A nanobody against a putative tail assembly protein

A leucine on a helix of the target, a putative tail assembly protein, offered a hydrophobic foothold where the starting nanobody's CDR1 and CDR2 met. The structures here were all modeled, and every effect on binding is a prediction drawn from them, with nothing measured.

Target sequence: MITPSGAVPLLKRPFVHGVWDCWAVCEEWYQREWGLEFESFQRADCWWESADSTSLYEANYAAAGFEQVDTPQRGDMIVMEVGRTAHPNHAGIYLGTEPALPGEDSGVFGPGPFVLHHLYGRPSEVIVYGGPWLQRTRLILRHKEAR

Starting nanobody: QVQLQESGGGLVAAGGSLRLSCAASGNIKRIFAMGWYRQAPGKERELVASIILGIETNYADSVKGRFTISRDNAKNTVYLAMASLKPEDTAVYYCAAALLGSRRDYDSPEIDYDYWGQGTQVTVSS

In silico complex, binder last:
């Protein structure tokens, strides 16, 4: 399915490791909204995560141009822990109160705030960012070229 | 390390208003949640209000509709606006902060706060 702009939709993607995963939806959001390009990585789905719990975790997101912040704004990456892994393993894009994506109907209403994400084993979607999702938040990352 | 400085307490007549402030300093980019607690003489410390990531607010039932928590991100300050004050609101009010990245029980809505202020007295006269 192609959006009116000719791009592959961000929503309702099947989860496919290394192709359509939590990072891929974030990367494409940044490319489409801010024209950012990221180097291709041969890492796990969440390139900021390390199974070895290395001290280079912060260096990974800093190398991609991100810094940690404590209050989200539109375009920030919300880094979360899903399950009891003791490590961040999931991320999405904070949309603020405006859930709309260009050329796509998010299917969500209400005051928000919202996050675009692609959870393992589920279609990509926009969710309300509250309650348990707030509790699972481990980092908030802002790109140095945020607009 | 986060340091919390409370202000705005005092004596006020019943029905009156006060605004408490809690200024945070130090590694403030790691703050996940800030909250206000109070402790009256002879009672346990209780949650009054909390704000999580500047987004979600929670209130004790006894203060809903009368108290408002808010955060000024530019000043790294959390406020507790208290209106329609009652004598039973008399207590020492404490500011607290919890950090991002601390492991929490995701099945519990309770937040384990890492840092606490020294408290500010609020006294409501009848």

Numbering runs sequentially along each chain, not by an antibody scheme. The leucine was target L134. Nearby, the binder's CDR2 lay against target P72, Y94, P113 and Y129, while CDR3 reached target E81, R84, Q135, R136 and R138. Each candidate was made from the best design so far, the template, and compared with it.

The first candidate carried P109D in CDR3, where the proline only grazed target Q135. Its predicted effect was to reduce binding, and the template stayed. No reliable pose emerged. With so little contact to lose, the proline's rigidity may have mattered for the loop's shape.

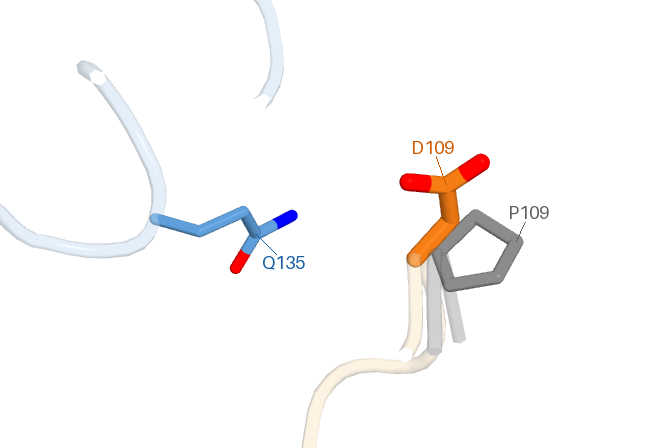
P109D beside target Q135, with the old side chain gray, the new one orange and target residues blue. Dashes in these pictures mark polar contacts in a single prediction; a bond that most other predictions lack is treated as absent in the text.

I55V shortened a CDR2 isoleucine that rested on target P72, Y94, P113 and Y129. It seemed not to matter for predicted binding and was not kept. Valine held P72 and P113, left both tyrosines and reached L134, so the position apparently tolerated a smaller hydrophobic side chain.

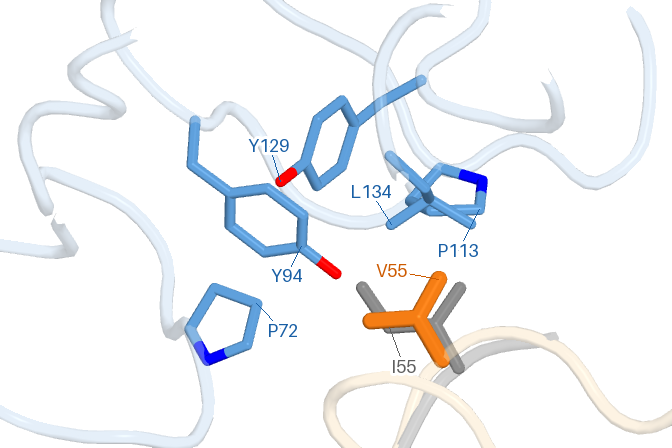
I55V with target P72, Y94, P113, Y129 and L134.

E56F replaced a CDR2 glutamate that hydrogen-bonded to the backbone of target G131 and leaned on L134. Against the template, its computed binding was better, and it became the new template. Phenylalanine lay against target P113, Y129 and L134, while binder I55 withdrew from Y94, P113 and Y129. Binder L53 and R104 gained hydrogen bonds to the target. An aromatic ring probably suited this largely nonpolar patch better than a carboxylate, which is costly to strip of water.

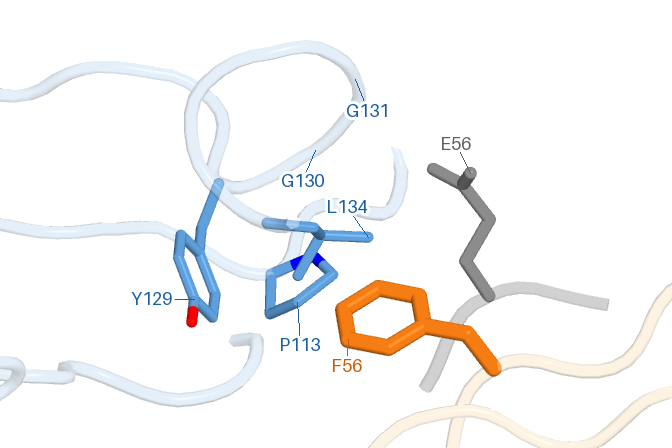
E56F with target P113, Y129, G130, G131 and L134.

I52V trimmed a CDR2 residue that only brushed target L134. In the model it left binding about where it was, and the template stood. Valine sat against L134, but binder R104 lost a hydrogen bond to target Q135, perhaps an even trade.

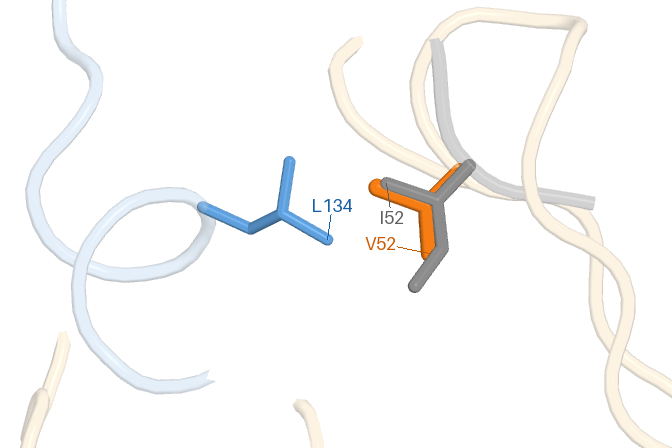
I52V with target L134.

L100I altered a CDR3 leucine lying on target T137, R138 and L139. It appeared to hurt predicted binding and was dropped. Isoleucine touched R138 and I140 instead, and the salt bridge from binder D107 to target R84 disappeared amid other shifts. Branching next to the backbone may have fitted this strand less well.

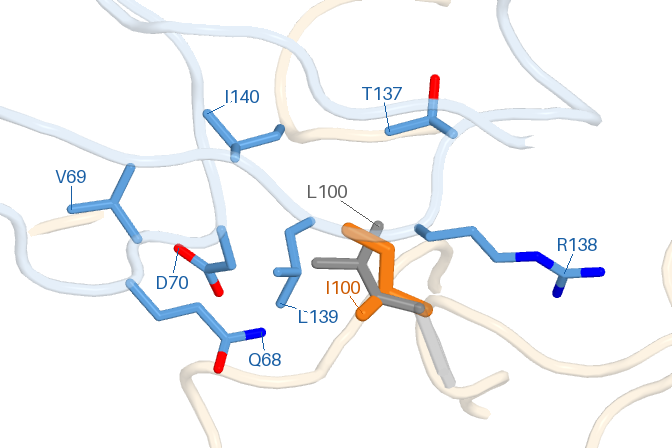
L100I with target D70 and T137 through I140.

G54R put arginine in place of a CDR2 glycine that scarcely met target T71. Its modeled binding was judged far worse than the template's, and it was discarded. There was no dependable pose to inspect. The loop may have needed glycine's backbone freedom, or lacked room for a long side chain.

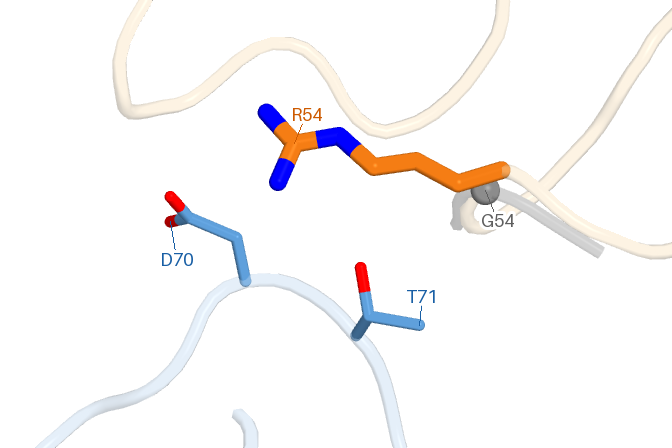
G54R with target D70 and T71.

I31L changed a CDR1 residue in faint contact with target D70. Predicted binding was essentially unchanged, so the template remained. Leucine was just as marginal there, suggesting a peripheral position. The binder's D107 lost its bridge to target R84, evidently at little cost.

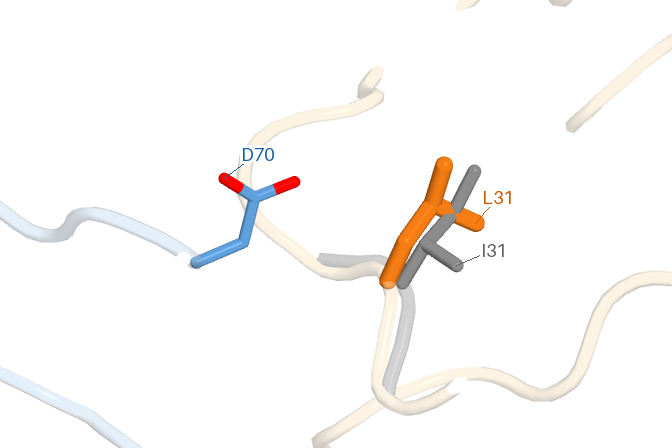
I31L with target D70.

R104K exchanged a CDR3 arginine that hydrogen-bonded to the backbone of target Q135 and T137, and both bonded to and rested on Q135 itself. This seemed to hurt predicted binding badly and was set aside. The complex could not be placed with confidence. Lysine kept the charge, so the likely loss was arginine's flat guanidinium group, which can donate hydrogen bonds in several directions at once.

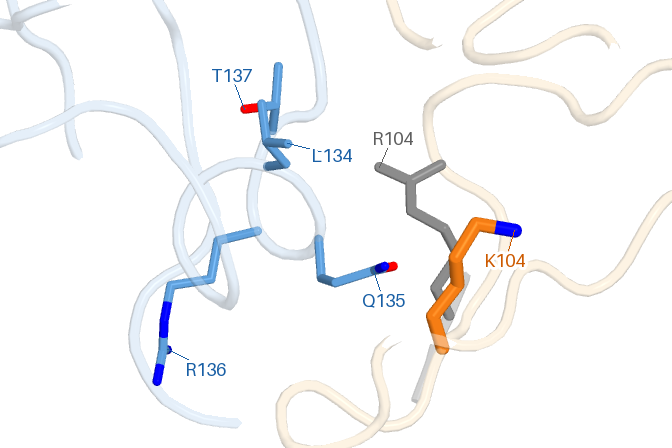
R104K with target L134, Q135, R136 and T137.

L100F enlarged the CDR3 leucine that lay on target T137, R138 and L139. Its computed binding came out better, and it took over as the template, retaining F56. The ring spanned target D70, R138, L139 and I140, and binder L53 settled onto target P72. The broader surface apparently outweighed the loss of polar bonds from binder R104 and D107, and a new approach of R104 to the like-charged target R138.

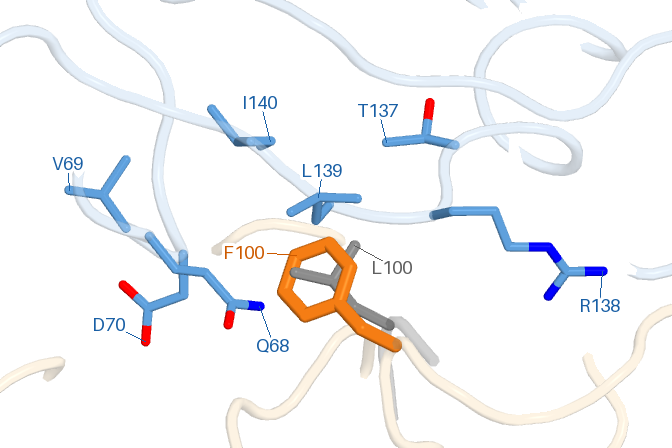
L100F with target D70 and T137 through I140.

F100K swapped that ring, resting on target D70, R138, L139 and I140, for lysine. The predicted effect was a large reduction in binding, and phenylalanine stayed. Lysine still ran along R138, L139 and I140 but missed D70, while binder L53 left target P72 and binder F56 left target Y129. A positive charge beside R138, on a thin flexible chain, was probably a poor substitute.

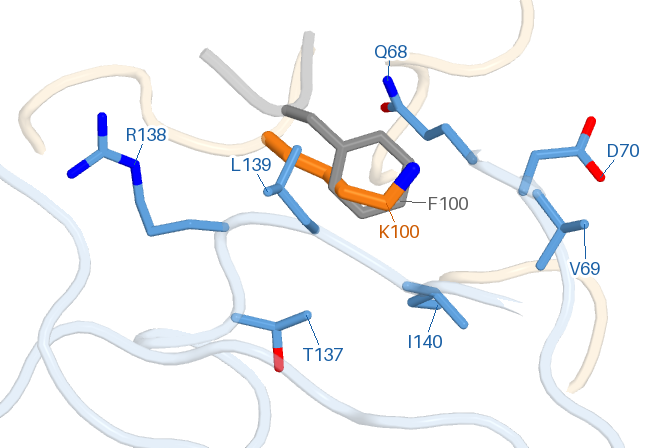
F100K with target D70 and T137 through I140.

S102W replaced a CDR3 serine whose backbone hydrogen-bonded to target R138. It appeared to harm modeled binding and was not retained. Tryptophan reached target Y57, P88, R138 and L139, but the backbone bond went, as did those from binder R104 to the target Q135 backbone and from binder Y106 to target E81. The bulk may have bought new contact by displacing the loop.

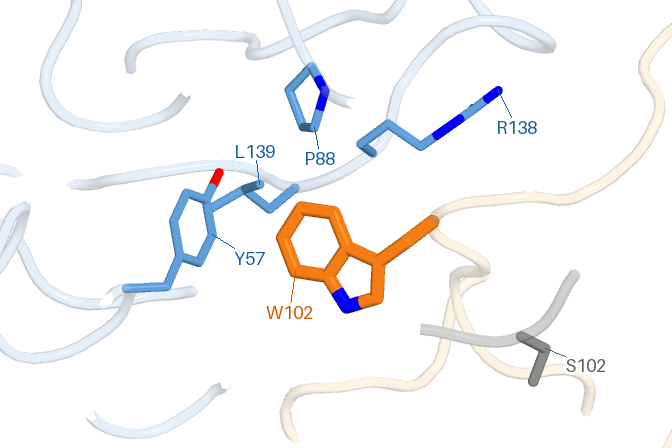
S102W with target Y57, P88, R138 and L139, the old binder laid onto the new pose.

I52P introduced proline at the CDR2 position that now leaned on target L134. Compared with the template, its predicted binding was better, and it was carried forward with F56 and F100. Proline kept the L134 contact. Binder I55 regained target Y94, binder F56 reached target G130, and binder K29 formed a salt bridge with target E67. In CDR3, R104 moved away from target R138, while S108 and E110 lost backbone bonds to target Q135. Since valine had changed little here, proline may have helped by constraining the loop.

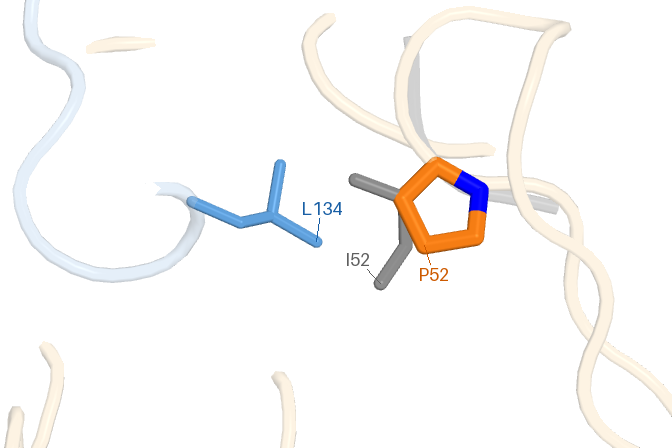
I52P with target L134.

M34L changed a CDR1 methionine with no consistent target contact. It left computed binding much as it was and was not adopted. Leucine also stayed clear of the target, as might be expected of a conservative swap outside the interface.

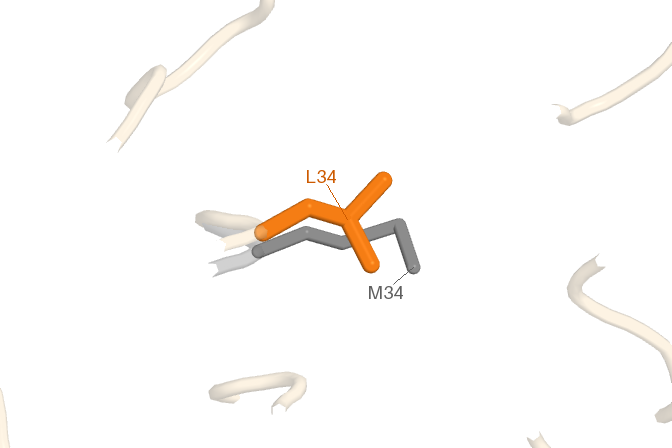
M34L, with no target residue close enough to be drawn.

F100L restored leucine where the ring now covered target D70 and T137 through I140. It seemed to hurt predicted binding severely, and the template held. Leucine reached only R138, less than it had earlier, suggesting that the pose had come to depend on the ring.

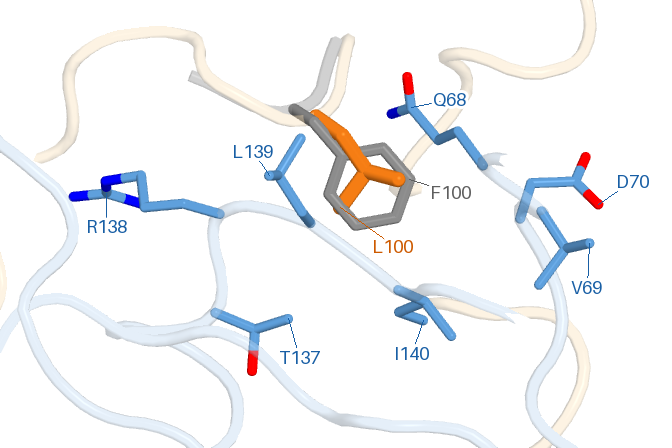
F100L with target D70 and T137 through I140.

F56E returned glutamate to the position lying on target P113, Y129, G130 and L134. Its modeled binding was judged far worse, and it was rejected. No trustworthy pose remained. Glutamate had been workable in the starting design, so the later arrangement probably relied more on nonpolar contact here.

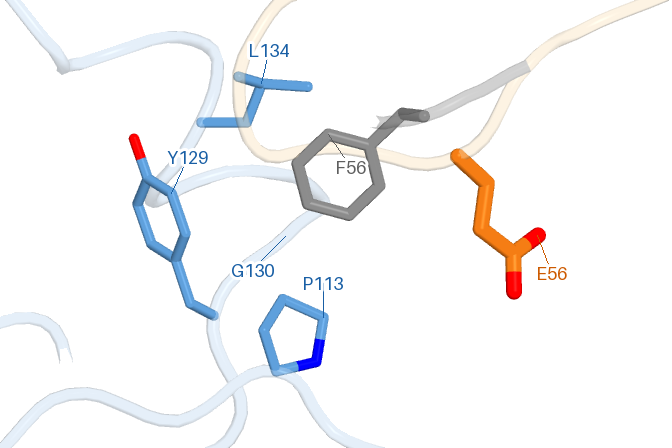
F56E with target P113, Y129, G130 and L134, the variant laid onto the earlier design's pose.

L53S shrank a CDR2 leucine that nestled against target P72, Y129, L134 and I140 and made a backbone hydrogen bond to target T71. It sharply reduced predicted binding and was not kept. The pose became uncertain. Serine could in principle make the same backbone bond, which pointed to the hydrophobic side chain as the important loss.

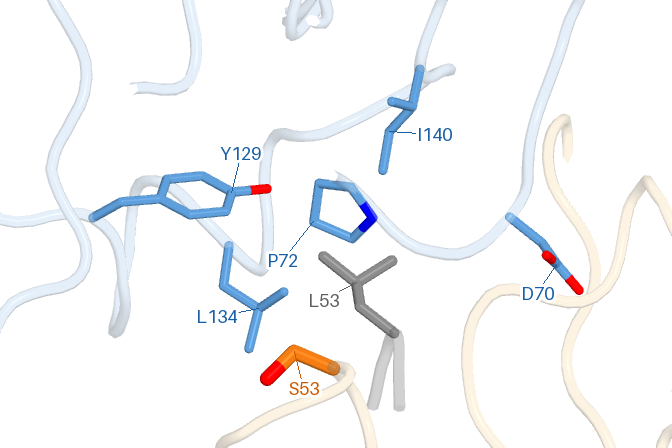
L53S with target D70, P72, Y129, L134 and I140, the variant laid onto the earlier design's pose.

F56N placed a neutral amide where the ring met target P113, Y129, G130 and L134. It appeared to damage computed binding greatly, and the template stayed. Again no credible pose was found. Because asparagine is uncharged, charge alone probably did not explain glutamate's result; the patch seemed to favor a large nonpolar face.

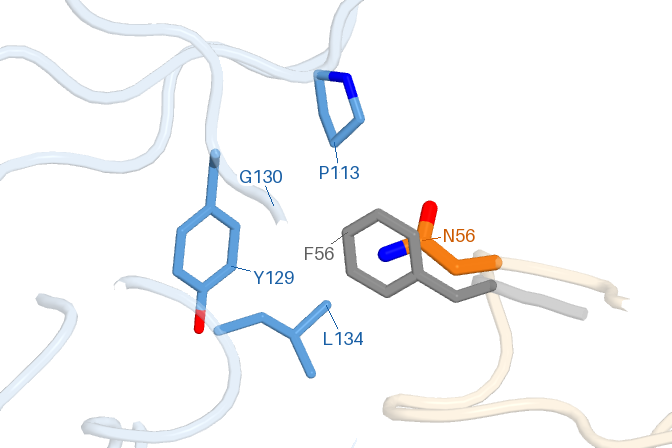
F56N with target P113, Y129, G130 and L134.

The best design overall combined I52P, E56F and L100F. Its predicted binding was far better than that of the start, although its modeled interface was only moderately confident.

Final nanobody: QVQLQESGGGLVAAGGSLRLSCAASGNIKRIFAMGWYRQAPGKERELVASIPLGIFTNYADSVKGRFTISRDNAKNTVYLAMASLKPEDTAVYYCAAALFGSRRDYDSPEIDYDYWGQGTQVTVSS

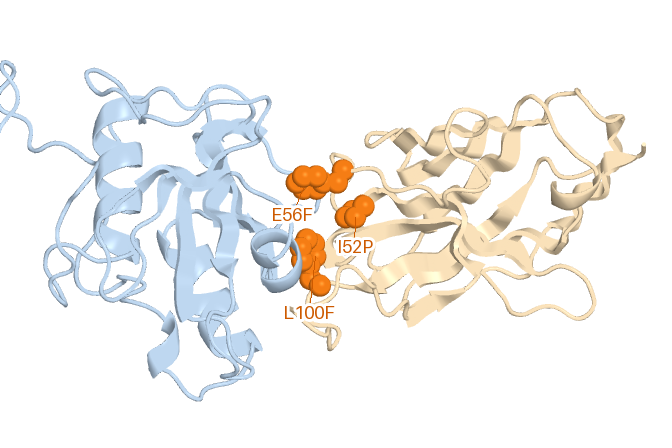
The final complex, target pale blue and binder pale orange, with side chains that differ from the start as orange spheres.

The predictions favored a binder that covered two neighboring surfaces. Around target L134, Y129, P113 and P72, they preferred leucine at binder position 53 and phenylalanine at 56, with proline at 52 and either isoleucine or valine at 55. Along target T137 through I140, they preferred phenylalanine at binder position 100 to leucine, isoleucine or lysine. Polar contacts framed these surfaces, joining binder K29, R71 and Y106 to target E67, D70 and E81 respectively, though those binder residues were never varied.

The predictions also favored keeping the binder's G54, S102, R104 and P109, each tested against only one alternative, although R104 was not among the final design's main contacts. They weighed against polar or charged side chains at binder positions 53, 56 and 100, and against bulky ones at 54 and 102.